# A nanobody interface on a bacterial KilA-N domain-containing protein

A tyrosine near the start of the target chain lay at the heart of this site, flanked by hydrophobic helix surfaces and a charged rim. The target was a bacterial KilA-N domain-containing protein, possibly a single domain of it, and the binder was a nanobody. All structures and effects on binding came from computer modelling rather than measurement.

Target sequence: MVYADEADLLNVALFGLTAKEWRQNNPDKSGNLRDYATLEQLVVLSNMESINALLIKQGLPQSDRLVQLNRVAITQMKSLVENKNIKQLK

Starting nanobody: DVQLQESGGGLVQAGGSLRLSCAASGSVSDAALIGWWRQAPGKEREFVARILADGNKYLADSVKGRFTISIDSAENTLALQMNRLKPEDTAVYYCFAYDRGDYWGQGTQVTVSS

The two are predicted to dock like this:
Amino acid sequence: MVYADEADLLNVALFGLTAKEWRQNNPDKSGNLRDYATLEQLVVLSNMESINALLIKQGLPQSDRLVQLNRVAITQMKSLVENKNIKQLK
Amino acid sequence: DVQLQESGGGLVQAGGSLRLSCAASGSVSDAALIGWWRQAPGKEREFVARILADGNKYLADSVKGRFTISIDSAENTLALQMNRLKPEDTAVYYCFAYDRGDYWGQGTQVTVSS
Repeated sequence: MVYADEADLLNVALFGLTAKEWRQNNPDKSGNLRDYATLEQLVVLSNMESINALLIKQGLPQSDRLVQLNRVAITQMKSLVENKNIKQLK
Repeated sequence: DVQLQESGGGLVQAGGSLRLSCAASGSVSDAALIGWWRQAPGKEREFVARILADGNKYLADSVKGRFTISIDSAENTLALQMNRLKPEDTAVYYCFAYDRGDYWGQGTQVTVSS
């Protein structure tokens, strides 16, 4: 199974990449994918971790959870980025 | 279940273009994730491009700006448009779908001559 790791499920849902795929794109960088995340991405990731725990308790298979977590990631990132842009523009 | 069949591979000169297609027996738009991977001789299979269920597209940095991934819902096919091909793109290209399991096509050979 390509996405057996729950951390990589969240990485794909938010960043579109697994940790290994990120390393392949960034061979010279120290650390891991999440070390380079923006504050907004870390907030969304934290929320996604909580939502995924709930979805696991509800019995959803991993592929269904990926769909729902991706939707959450898109919605929350859009809201946080738009709010940041509004504040920066005054 | 999803069955995947790739087509469109072949031999092309560097700088050229190819378009790969992947016909699916199940609904392409219902997959949690669908995309393309490739494997060059002696190397591990590597990610090329994918589309998530909400339509978001992701490409490996090595192919960004050169490759385009798309779904044709009417034909129920996944496509990979490959432009400005390089010898480093030489590989077997696999269609991949993730929907309550991993589904792989048999692969299609792409060879880019210098």

Numbering ran sequentially along each chain, without an antibody scheme. At the start, binder Leu33 and Tyr98 lay against target Tyr3 and Leu66, while binder Glu44, Arg50, Asp54 and Arg100 formed salt bridges with target Lys20, Glu21, Arg71 and Asp64, respectively. Each mutant was built on and compared with the template, meaning the best design so far.

## The CDR2 and CDR3 contacts

The first mutant swapped binder Asp54 to His, Tyr58 to Ser and Tyr98 to Trp. What these swaps did to predicted binding was weaken it greatly. In the template, Asp54 had paired with target Arg71, Tyr58 had covered target Phe15 and Gly16, and Tyr98 had hydrogen-bonded to target Gln62. The mutant could not be placed reliably, so the effects of a lost charge, a lost ring and an enlarged ring could not be separated.

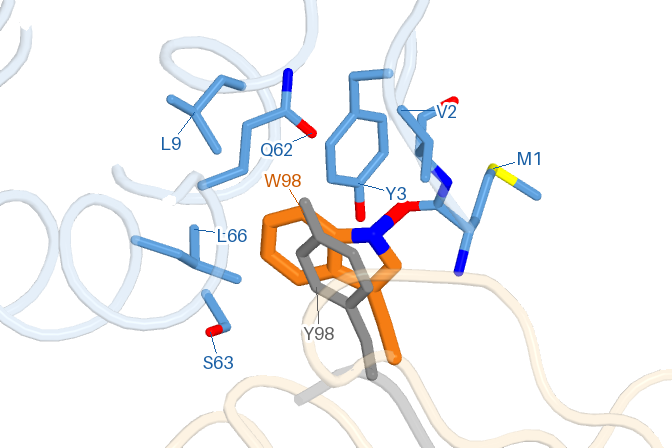
Tyr98 to Trp, with the old side chain gray, the new one orange, and target residues including Tyr3, Gln62, Ser63 and Leu66 blue. Here and below, any dashes link polar atoms that lie close in one sampled model; the discussion ignores those that don't recur across predictions.

The short version for binder Arg50 to His, Tyr58 to Asn and Asp102 to Trp: much worse predicted binding. Arg50 had reached target Glu21 and the Gly16 backbone, and binder Asp102 had hydrogen-bonded to the backbone of target Val2. No dependable complex emerged. Histidine is shorter than arginine and mostly neutral, and tryptophan has no carboxylate, so polar anchors may have been lost in both loops.

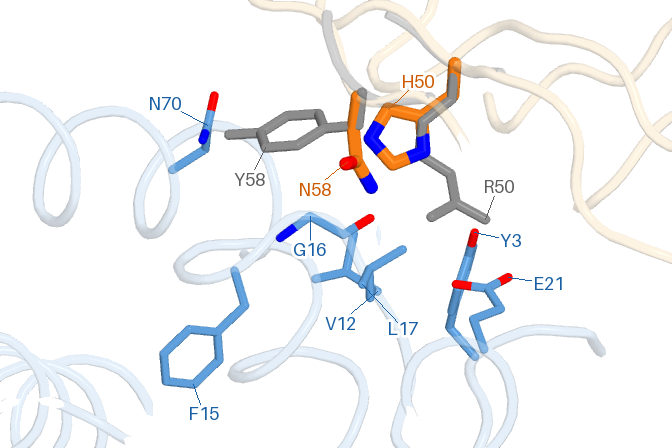
Arg50 to His and Tyr58 to Asn, overlaid on the template's pose near target Tyr3, Phe15, Gly16 and Glu21.

In the mutant with binder Asn56 to Met, modelled recognition of the target was far poorer. This CDR2 asparagine had rested against target Ile74, a seemingly suitable neighbour for methionine. Yet the mutant had no trustworthy placement, and the contacts did not explain why.

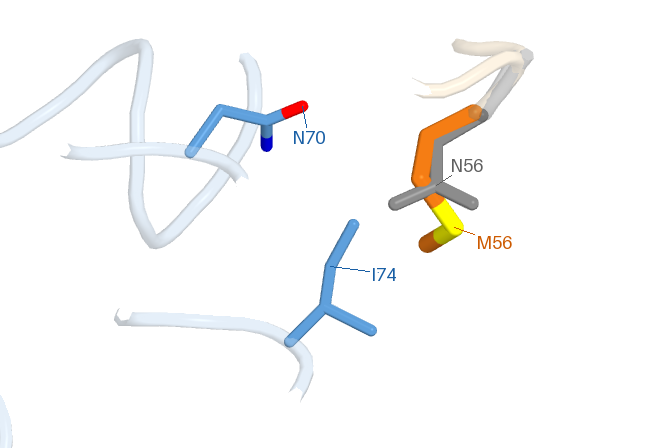
Asn56 to Met, overlaid on the template's pose beside target Asn70 and Ile74.

Computationally, the binder carrying Asp54 to Ser bound favorably compared with the template. The aspartate had touched target Ile74 and formed a salt bridge with Arg71, whereas serine hydrogen-bonded to target Asn70 on the same helix. A small neutral hydroxyl may have suited this spot better than a carboxylate, which is costly to strip of water. This mutant became the template.

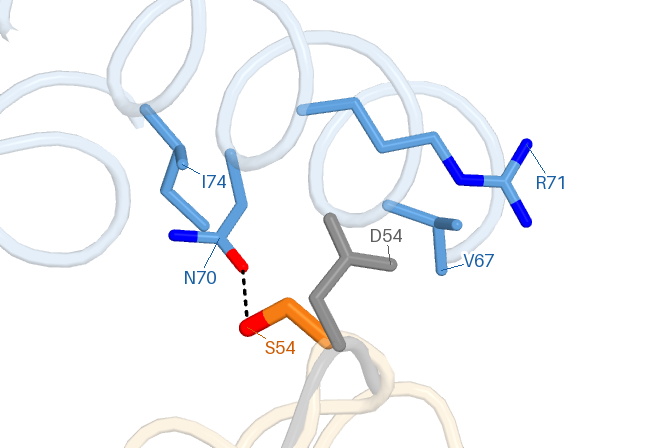
Asp54 to Ser beside target Val67, Asn70, Arg71 and Ile74.

## Around target Tyr3 and Leu66

The next mutant combined binder Ala32 to Ser, Leu33 to Phe and Arg100 to Lys. What the trio did to computed binding was weaken it sharply. Ala32 had touched target Ser63, Leu33 had sat against target Tyr3 and Leu66, and Arg100 had engaged target Ser63 and Asp64. Crowding by the phenyl ring was one possible cause, but there was no reliable structure in which to check it.

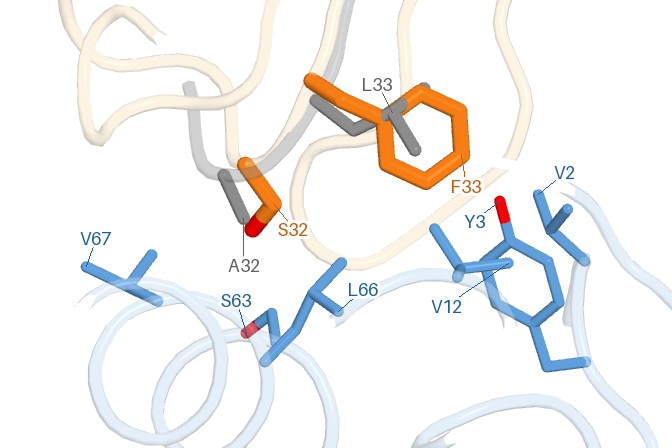
Leu33 to Phe and Ala32 to Ser near target Tyr3, Ser63, Leu66 and Val67.

The short version for binder Leu33 to Ile, Asn56 to Met and Tyr98 to Phe: better predicted binding. Ile33 kept the contacts with target Tyr3 and Leu66, and Met56 settled against target Ile74, which the asparagine had by then only grazed. Phe98 gave up contact with target Met1 and the hydrogen bond to Gln62, but still lay against Tyr3, Gln62, Ser63 and Leu66.

A more hydrophobic face may have helped, though no single swap could be credited. Met56 had fared badly alone in the starting design, so its effect apparently depended on Ser54 or the accompanying swaps. All three were carried forward.

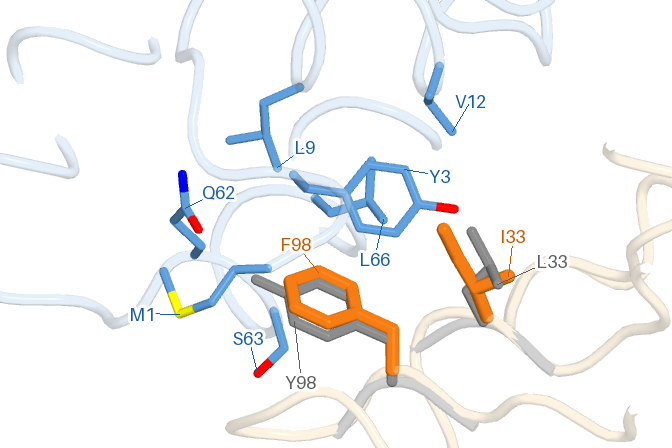
Tyr98 to Phe and Leu33 to Ile among target Tyr3, Gln62, Ser63 and Leu66.

In the mutant with binder Ser54 to Phe, Tyr58 to Arg and Asp102 to Leu, predicted recognition was much poorer. Ser54 had hydrogen-bonded to target Asn70, and Asp102 to the backbone of target Val2. Neither hydrophobic replacement could make such a bond with its side chain, and arginine brought charge to a position facing target Phe15. Any of these might have mattered, as the binding mode was left uncertain.

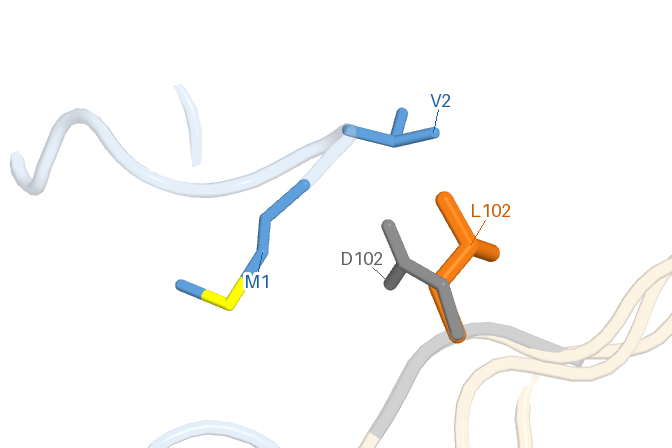
Asp102 to Leu, overlaid on the template's pose beside target Met1 and Val2.

Computationally, the binder carrying Phe98 to Met bound unfavorably compared with the template. Methionine still met target Tyr3, Gln62 and Ser63, but no longer Leu66. Hydrophobic character alone seemed insufficient at this CDR3 position, where a broad, rigid ring probably spanned the patch better than a flexible chain. Phe98 stayed.

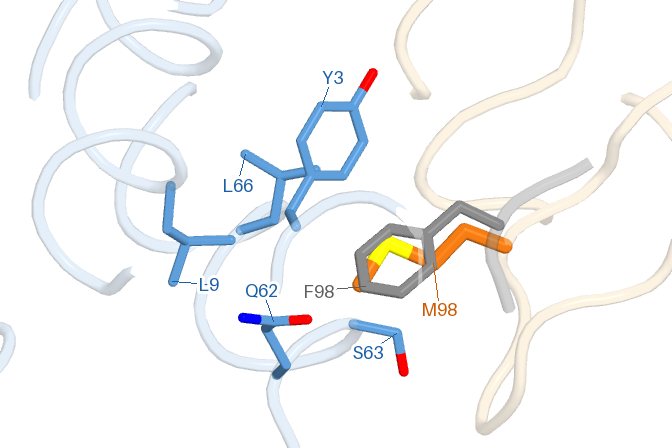
Phe98 to Met with target Tyr3, Leu9, Gln62, Ser63 and Leu66.

Another mutant swapped binder Ala32 to Gln, Ile33 to Trp and Arg50 to Asn. What this did to modelled binding was weaken it severely. The two compact CDR1 residues had fitted against target Ser63, Tyr3 and Leu66, while Arg50 had linked target Tyr3, Gly16 and Glu21. No convincing arrangement was found, perhaps because CDR1 grew too bulky, or because asparagine lacked arginine's reach and charge.

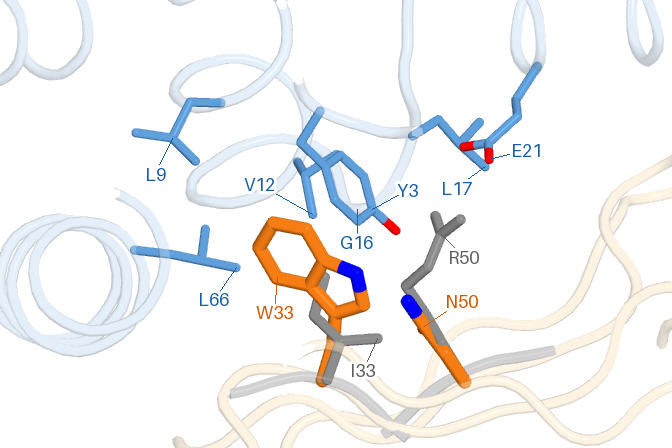
Ile33 to Trp and Arg50 to Asn, overlaid on the template's pose near target Tyr3, Gly16, Glu21 and Leu66.

The short version for binder Ile33 to Phe, Ala53 to Met and Phe96 to Asn: far worse expected binding. Phe33 retained target Leu66 but lost Tyr3, and Met53 simply touched target Val67, as alanine had. Asn96 made no lasting contact where phenylalanine had covered target Val2 and Tyr3. Binder Asp102, though unchanged, also lost its hydrogen bond to the Val2 backbone, suggesting that the hold on the target's N-terminal segment had loosened.

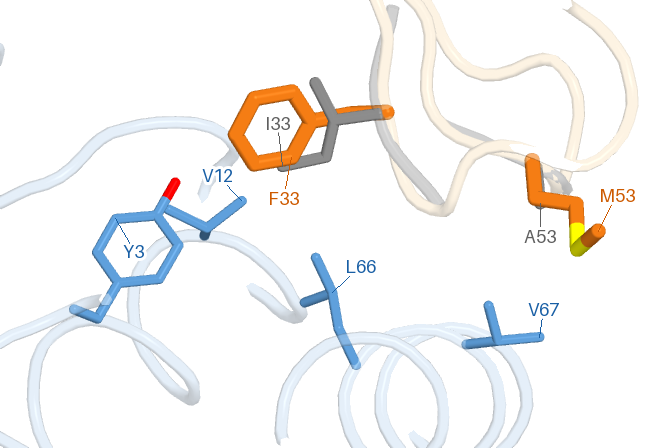
Ile33 to Phe and Ala53 to Met with target Tyr3, Val12, Leu66 and Val67.

In the mutant with binder Val28 to Ile, computed recognition was far poorer. Val28 had made no consistent contact with the target, and the mutant could not be positioned with confidence, so contacts offered no explanation. An indirect effect on the shape of CDR1 was conceivable.

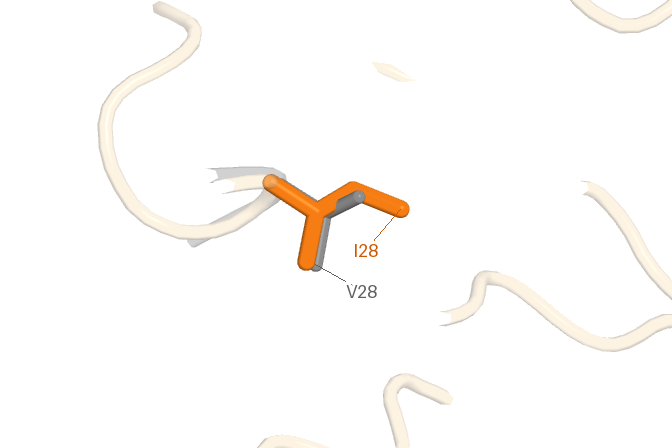
Val28 to Ile, overlaid on the template's pose, with no target residue near enough to draw.

Computationally, the binder carrying Ile33 to Pro, Phe98 to Asn and Asp99 to Met bound very unfavorably compared with the template. Ile33 and Phe98 had jointly covered target Tyr3 and Leu66, whereas Asp99 had only brushed target Ser63. The new contacts could not be established. Proline may have distorted CDR1, and a small amide was probably a poor substitute for the ring.

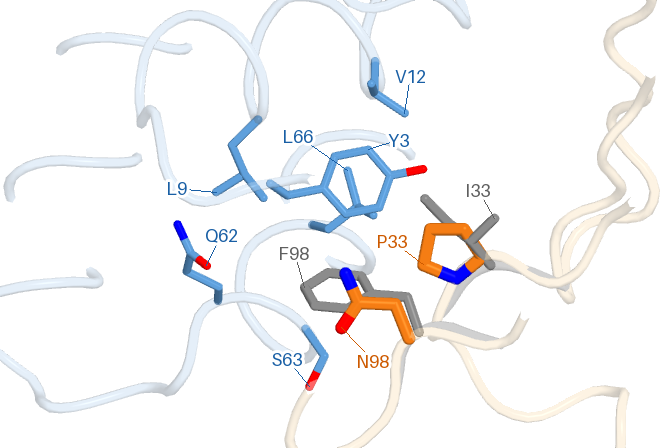
Phe98 to Asn and Ile33 to Pro, overlaid on the template's pose near target Tyr3, Gln62, Ser63 and Leu66.

## Around target Gly16 and Asn70

What swapping binder Tyr58 to Thr did to predicted binding was strengthen it. The tyrosine had lain over target Phe15 and Gly16, while threonine met Gly16 and Leu17. Nearby, binder Leu52 gained contact with target Val12, and binder Met56 slipped off target Ile74. The smaller side chain may have let CDR2 settle more comfortably. Ser, Asn and Arg at position 58 had appeared only alongside other swaps, so their own effects remained unknown. Thr58 joined the template.

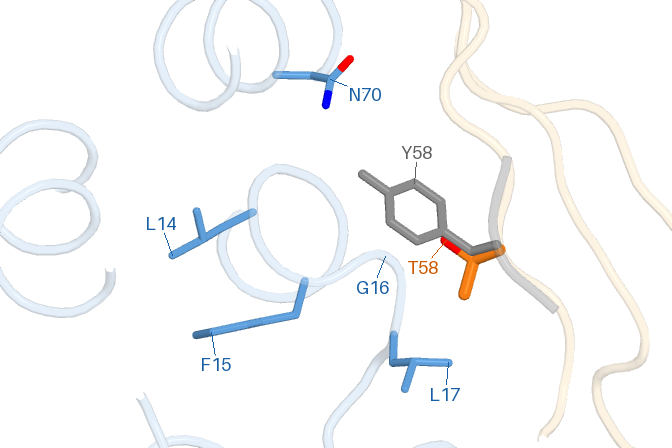
Tyr58 to Thr beside target Leu14, Phe15, Gly16, Leu17 and Asn70.

The short version for binder Arg50 to Gln: much worse predicted binding. Arginine had hydrogen-bonded to target Tyr3 and the Gly16 backbone while forming a salt bridge with Glu21. With the shorter, neutral glutamine, no credible complex was obtained. This swap isolated position 50, and suggested that a long side chain ending in a charged, hydrogen-donating group was needed to join those partners.

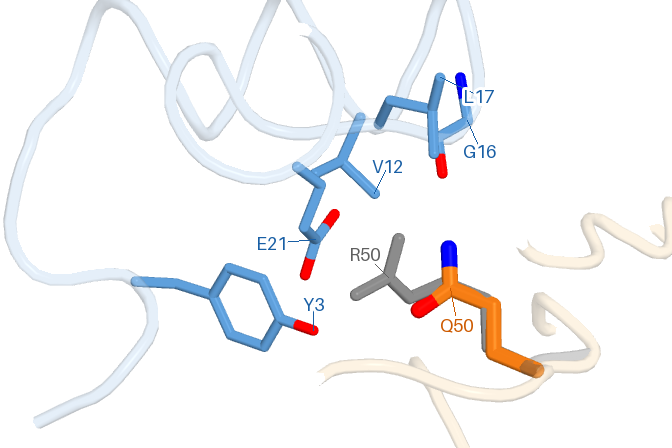
Arg50 to Gln, overlaid on the template's pose near target Tyr3, Gly16, Leu17 and Glu21.

In the mutant with binder Ser54 to Thr, modelled recognition was poorer. Threonine preserved the hydrogen bond to target Asn70 and added packing against Asn70 and Ile74, so the contacts did not account for the decline. Its extra methyl group may have fitted awkwardly against the helix. Ser54 was retained.

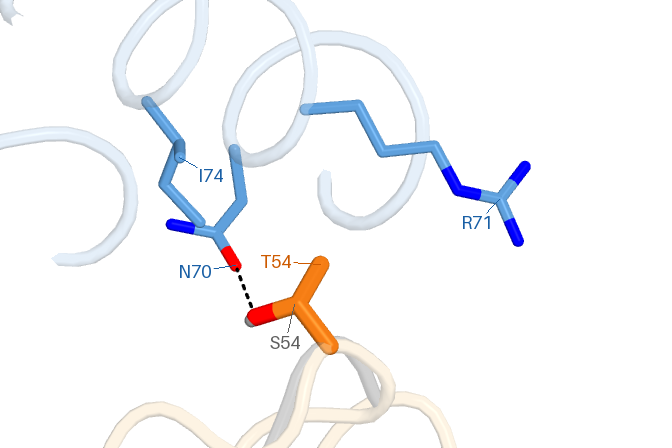
Ser54 to Thr beside target Asn70, Arg71 and Ile74.

Computationally, the binder carrying Ile33 to Leu, Met56 to Gly and Asp102 to Glu bound very unfavorably compared with the template. Leucine had reached target Tyr3 and Leu66 in earlier designs, and Met56 had only skimmed target Val12 through Gly16 and Asn70. Glycine might have loosened CDR2, or the longer glutamate might have missed the target Val2 backbone. With no reliable geometry for the mutant, the cause stayed open.

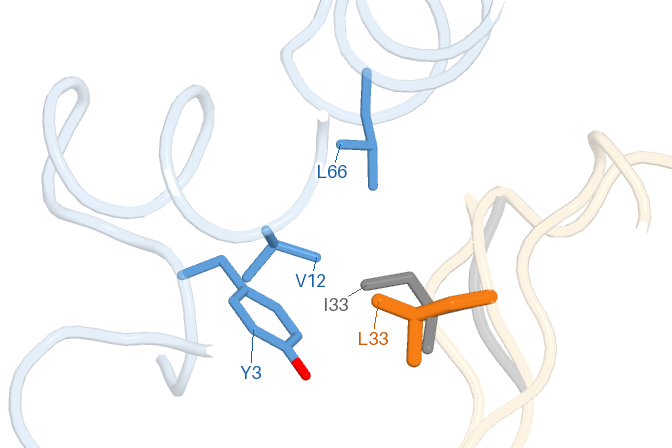
Ile33 to Leu, overlaid on the template's pose near target Tyr3, Val12 and Leu66.

## The whole interface

The best design carried Leu33 to Ile, Asp54 to Ser, Asn56 to Met, Tyr58 to Thr and Tyr98 to Phe. It was predicted to bind far better than the starting nanobody, with a confidently modelled interface.

Final nanobody: DVQLQESGGGLVQAGGSLRLSCAASGSVSDAAIIGWWRQAPGKEREFVARILASGMKTLADSVKGRFTISIDSAENTLALQMNRLKPEDTAVYYCFAFDRGDYWGQGTQVTVSS

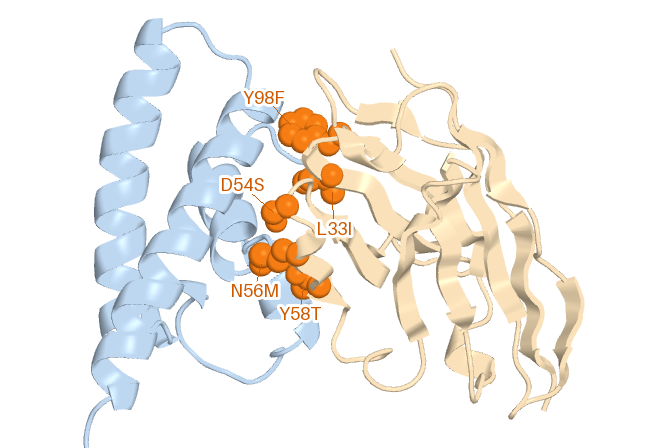
The final complex, with the target pale blue, the binder pale orange and the side chains that differ from the start as orange spheres.

The predictions favored a binder that surrounded target Tyr3, with an aliphatic residue at position 33, phenyl rings at 96 and 98, and an arginine at 50 that also reached target Gly16 and Glu21. Single swaps supported Arg50 and Phe98, while the evidence for 33 and 96 came from combined swaps. In CDR2, small hydroxyl side chains were preferred: serine at 54 facing target Asn70, and threonine at 58 facing target Gly16 and Leu17. At the rim, every template kept binder Glu44, Arg100 and Asp102, opposite target Lys20, Asp64 and the Val2 backbone, although none was tested alone.

The predictions disfavored glutamine at 50, methionine at 98, aspartate or threonine in place of Ser54, and isoleucine at 28. Less certainly, they argued against aromatics or proline at 33 and against replacing Phe96 or Asp102. Methionine at 56 was accepted only in the company of other swaps.